Interviewer: What is the target?

Designer: An archaeal peptide methionine sulfoxide reductase, MsrA, an enzyme that repairs oxidized methionine.

Interviewer: Here are the sequences.

Target: MNQTIYLGAGCFWCTEAAFRTIKGIQEVTPGYSGGHVENPTYDQVCSGNTGHIEVARVVFNTEVTDLEQILEIFFSIHDPTSIDKQGADTGEQYRYVIFYTSESQKNSAIDFIKRLKDQKHFKRAIVTQVLPFKNFYPAEDYHRNYYEKNAGAAYCRFVINPKIKKLQEMFPALVDRKGRADNLEPH

Starting binder: QITAEDIVENMKKEDDLSPKEKELIKKIEELLKRGYVIPEYRIDKIGKRGNLTLEEFLEGMLKDLESQ

Co-folded model of the target and the binder:
Amino acid sequence: MNQTIYLGAGCFWCTEAAFRTIKGIQEVTPGYSGGHVENPTYDQVCSGNTGHIEVARVVFNTEVTDLEQILEIFFSIHDPTSIDKQGADTGEQYRYVIFYTSESQKNSAIDFIKRLKDQKHFKRAIVTQVLPFKNFYPAEDYHRNYYEKNAGAAYCRFVINPKIKKLQEMFPALVDRKGRADNLEPH
Amino acid sequence: QITAEDIVENMKKEDDLSPKEKELIKKIEELLKRGYVIPEYRIDKIGKRGNLTLEEFLEGMLKDLESQ
Repeated sequence: MNQTIYLGAGCFWCTEAAFRTIKGIQEVTPGYSGGHVENPTYDQVCSGNTGHIEVARVVFNTEVTDLEQILEIFFSIHDPTSIDKQGADTGEQYRYVIFYTSESQKNSAIDFIKRLKDQKHFKRAIVTQVLPFKNFYPAEDYHRNYYEKNAGAAYCRFVINPKIKKLQEMFPALVDRKGRADNLEPH
Repeated sequence: QITAEDIVENMKKEDDLSPKEKELIKKIEELLKRGYVIPEYRIDKIGKRGNLTLEEFLEGMLKDLESQ
């Protein structure tokens, strides 16, 4: 009934905020995934030497919101195309990734990206990686539910807020009242 | 899915921009019109420096554009 997927769409504050608004989402946890350093700190990840990517761990009830809808939301909240992003200091932790937890999720993600490409939905190449899940380390408490805790910050007001409003417009049947999923529990 | 242009246009809708914020917006707009770009991941990097005020966020955007 529940599935887990790990999604990197840049800043995990944005990814967490977006998925917390969606019906059928049981848990959303920002964290670090894909790297070789165990139990990394935020500062270590930002150094660019851990191999970790900022992700949200998303647990969803497939009877309420299916993987197709999760992917639609994921690709609506960021620009999955890129300029060349070589080098550790240019944003390695903000790479775009889907860490799948099953072969079915892998195949669905690949097929979804192919459809976006075939439809020419984006003007440039989609650079999102589709990789097997290996590890996940929850982010420090300061980063959890950052958007609600820091609503007055300029980034929250001018970057995250517009994304949330757009989700409400694009997916009115999926977005919960007050921009938060009814089933989501705080940590 | 949010561009530097989108951010600036939304900020301009604020009723109480300071003279400094207006100056920063003008400089940023001039560079954007010349074709300079701030990719989304760098917008995120600017924003994650802390609980930035509007002025501090605008200063980060301008610094990024001027370093190109």

Where is the site?

Designer: It spans the target's C11, W13, Y42 and E54, a stretch from H78 to Y96, and a largely helical region including Y155, F158 and V159. All structures and outcomes here are computed, not measured, with each effect drawn from comparing predicted interfaces.

Interviewer: What do the binder edits P39S and K48Q do?

Designer: They are expected to enhance affinity, so this mutant becomes the incumbent, the design that further edits build on. In helix 3, Q48 replaces lysine's salt bridge to target E54 with a hydrogen bond and stays against target C11 and W13. A neutral amide may suit this partly aromatic pocket, though the edits share the credit. Loop position 39 only grazes the target either way.

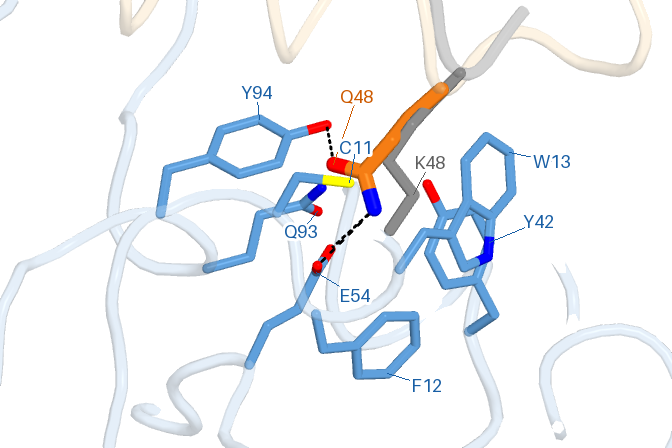
K48Q near target C11, W13 and E54, with the old side chain gray, the new one orange and target residues blue. Throughout, dashed lines are the polar contacts of just the one model drawn; the text follows the consensus of the predictions, so the two can differ.

Interviewer: And K45A with Q48H?

Designer: Affinity is expected to fall sharply. The contacts don't explain it: A45 touches target Y94, where lysine had no lasting partner, and H48 hydrogen-bonds to target Y42, E54 and Y94. A richer set of contacts need not mean a better design.

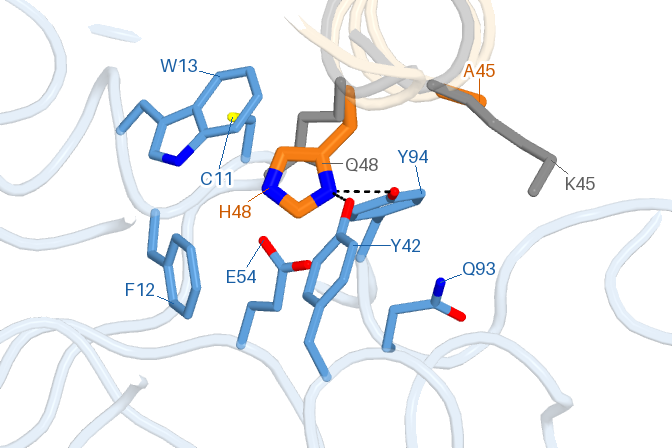
Q48H and K45A beside target Y42, E54 and Y94.

Interviewer: What about E14D and L54F?

Designer: That pair is expected to reduce affinity. The shorter D14, in a loop, keeps the salt bridge to target R157 but no longer reaches F158. In helix 4, F54 adds target R157 to leucine's contacts with A154 and F158. Lost reach or added bulk could be responsible.

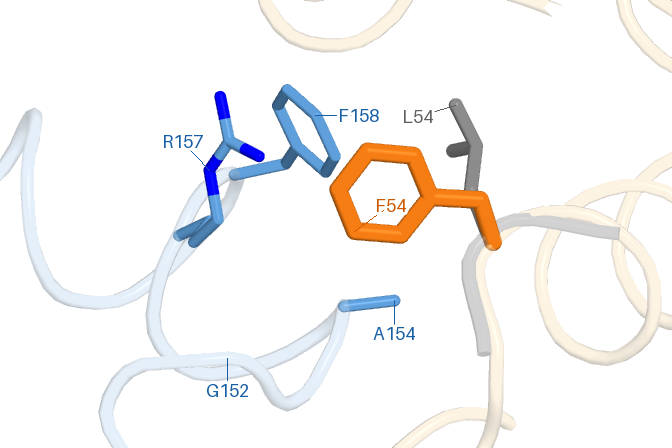
L54F beside target A154, R157 and F158.

Interviewer: Suppose we combine D44Y, N51G and F57L?

Designer: Lower affinity is the prediction. Y44 in helix 3 trades aspartate's hydrogen bond to target Y155 for bonds to target Y42 and E54. G51 loses asparagine's loop bonds to target Y146 and N150, while L57 in helix 4 leaves target Y155 and V159. Any of these losses could matter.

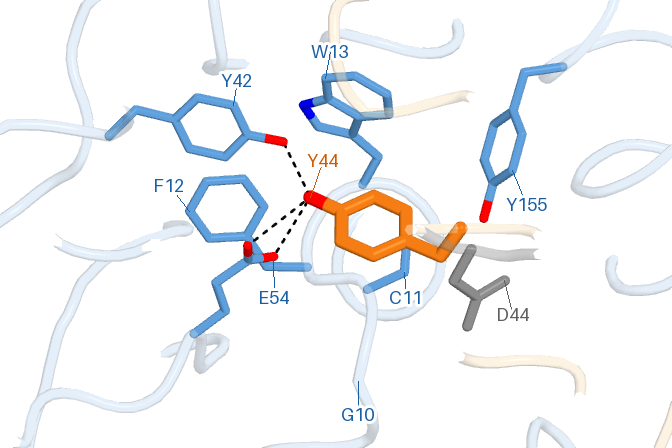
D44Y among target C11, Y42, E54 and Y155.

Interviewer: How do I7T, E14L and Y41E fare?

Designer: They are expected to reduce affinity. T7 in helix 1 gives up isoleucine's hydrophobic contact with target V159, and L14 cannot form the salt bridge to target R157. E41 in helix 3 gains hydrogen bonds to target S82 and Y96, but the losses may outweigh them.

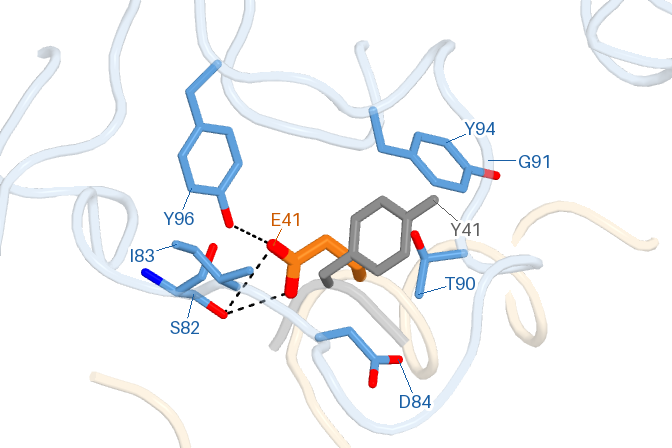
Y41E near target S82, T90 and Y96.

Interviewer: And D6E, D15P and Y41Q?

Designer: This mutant is expected to enhance affinity and takes over as the incumbent. Where tyrosine rested against target D84, Q41 hydrogen-bonds to target S82 and Y96 and lies against Y94. Its amide can both donate and accept, which plausibly suits those hydroxyls and the S82 backbone. The longer E6 in helix 1 reaches target K166 for a salt bridge. Position 15 stays off the interface.

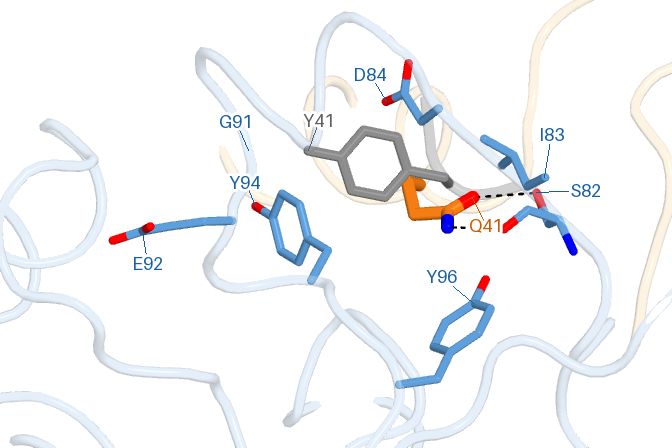
Y41Q near target S82, Y94 and Y96.

Interviewer: What happens with I7Y and I43V?

Designer: Predicted affinity drops. Y7 still meets target V159, and position 43 in helix 3 still only brushes target Y155 and V159, so local contacts explain little. Binder Q1 loses its hold on target S76, H78 and D79, perhaps because the N-terminus shifts.

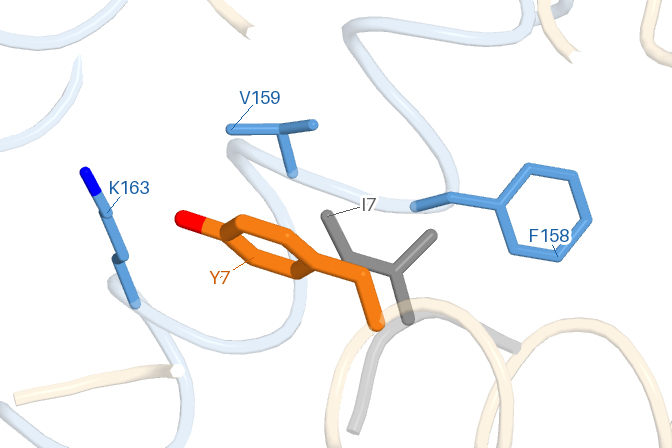
I7Y beside target F158, V159 and K163.

Interviewer: What of S39P, D44N and Q48K?

Designer: A reduction in affinity is expected. N44 keeps the bond to target Y155 but loses aspartate's bond to the C11 backbone. K48 regains the salt bridge to target E54 while giving up glutamine's hydrogen bond to Y94. P39, like serine, is peripheral.

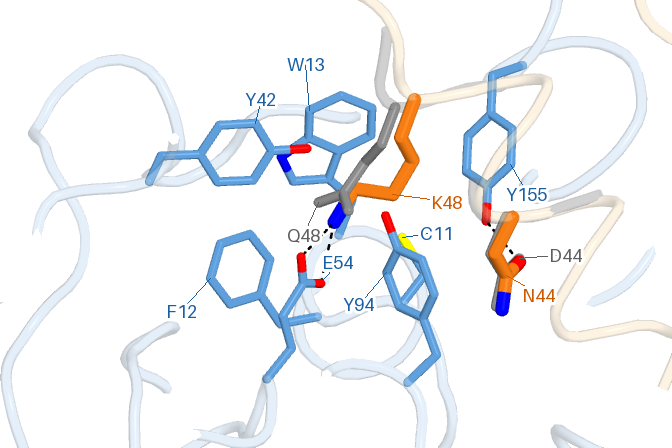
Q48K and D44N near target C11, E54, Y94 and Y155.

Interviewer: And Q48K alongside Q41R?

Designer: This too is expected to reduce affinity. R41 keeps only the bond to the target's S82 backbone, losing Y94 and Y96, and K48 again lacks the hydrogen bond to target Y94. Long cationic side chains may fit these spots less well than amides.

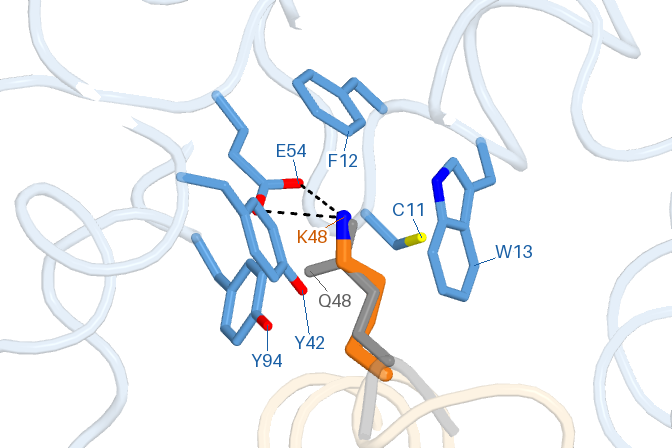
Q48K among target W13, Y42, E54 and Y94.

Interviewer: What if E6D, Q41Y and Q48K come together?

Designer: Expect a large reduction in affinity. All three restore starting residues. D6 loses target K166, Y41 moves toward target T90 and G91 without bonding to Y96, and K48 forfeits the bond to target Y94. Their individual shares are unresolved.

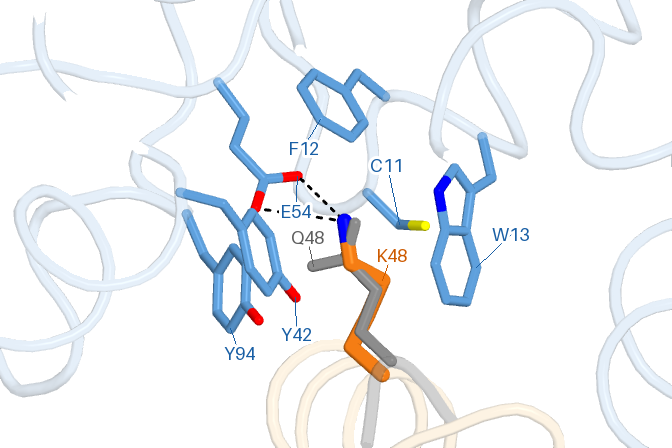
Q48K beside target C11, E54 and Y94.

Interviewer: How about E6D with I43L?

Designer: Affinity is expected to stay about the same, and the incumbent stands. L43, like isoleucine, only skims the target. D6 loses the salt bridge to target K166, so that bridge seems dispensable unless leucine compensates. By inference, the glutamines matter more.

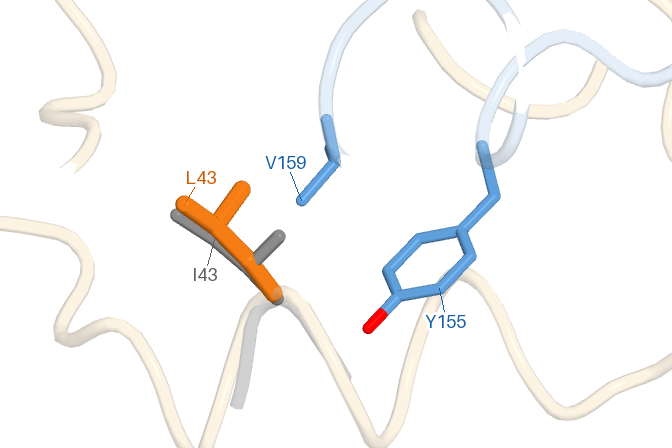
I43L near target Y155 and V159.

Interviewer: And Q48Y with L54K?

Designer: Together they are expected to reduce affinity. Y48 adds contact with target F12 but loses the hydrogen bond to Y94. Binder K54 still touches target F158, yet puts a positive charge near R157, where repulsion is plausible.

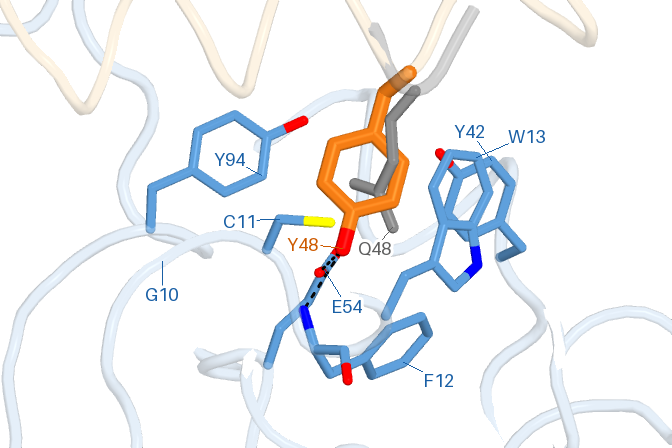
Q48Y among target F12, W13, E54 and Y94.

Interviewer: What do I2V, R42Y and L54I do?

Designer: No real change in affinity is expected. V2, in the N-terminal loop, keeps target P162 and K163, and I54 keeps target F158, as suits conservative hydrophobic swaps. Binder position 42, in helix 3, switches from target D84 to T90. These edits are not kept.

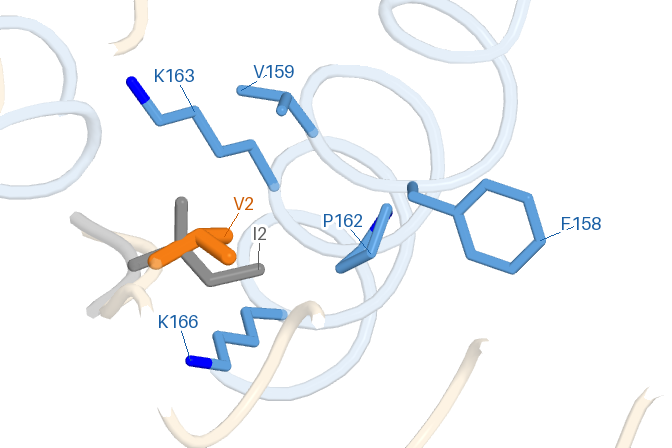
I2V near target P162 and K163.

Interviewer: And R42Y with Q41N?

Designer: Here the prediction is reduced affinity. N41 holds target Y96 but loses S82 and Y94, while binder Y42 again meets target T90. Since R42Y was tolerated in other company, the shorter amide is the likelier cause.

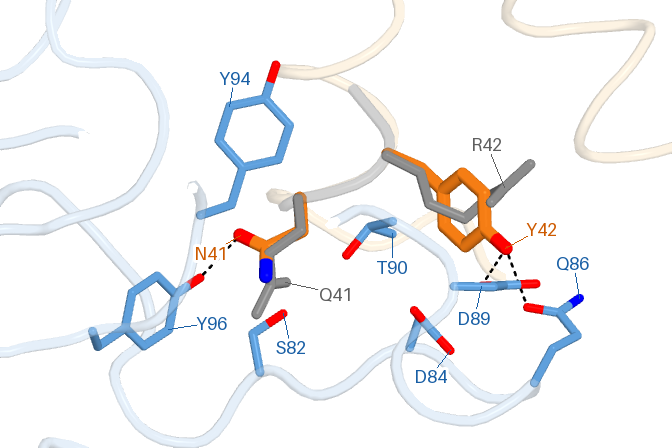
Q41N and R42Y near target S82, T90 and Y96.

Interviewer: What about I2L and R42K?

Designer: They are expected to leave affinity essentially unchanged. L2 adds target V159 to its contacts with P162 and K163, and K42 moves from target D84 to T90. Both positions appear permissive.

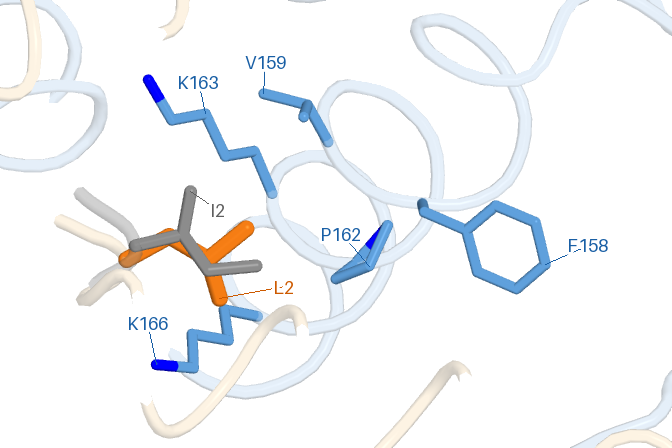
I2L near target V159, P162 and K163.

Interviewer: Which design is best overall?

Designer: The incumbent, carrying D6E, D15P, P39S, Y41Q and K48Q. It has a confidently modelled interface and is expected to bind more tightly than the start.

Its sequence is: QITAEEIVENMKKEPDLSPKEKELIKKIEELLKRGYVISEQRIDKIGQRGNLTLEEFLEGMLKDLESQ

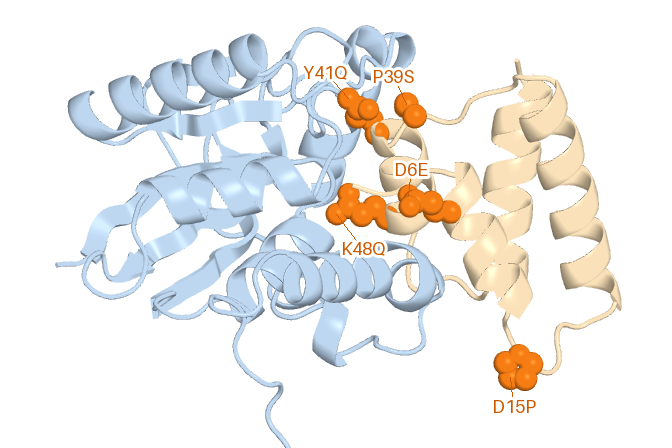
The final complex, with the target pale blue, the binder pale orange and side chains changed from the start as orange spheres.

Interviewer: So what does this target want from a binder?

Designer: The predictions favor glutamine at binder position 41, spanning target S82 and Y96, and at 48, bonding to target E54 and Y94 beside W13. They favor keeping binder D44 for target C11 and Y155, E14 for target R157, and N51 for target N150. Hydrophobic binder residues I7, L54 and F57 cover the target's F158 and V159 patch. Binder positions 2 and 42 allow some variety, and 6 can apparently take either acid.

They disfavor charged, aromatic or shorter replacements for the glutamines, and a positive charge beside target R157. Because every mutant combines edits, these preferences are inferences rather than isolated effects.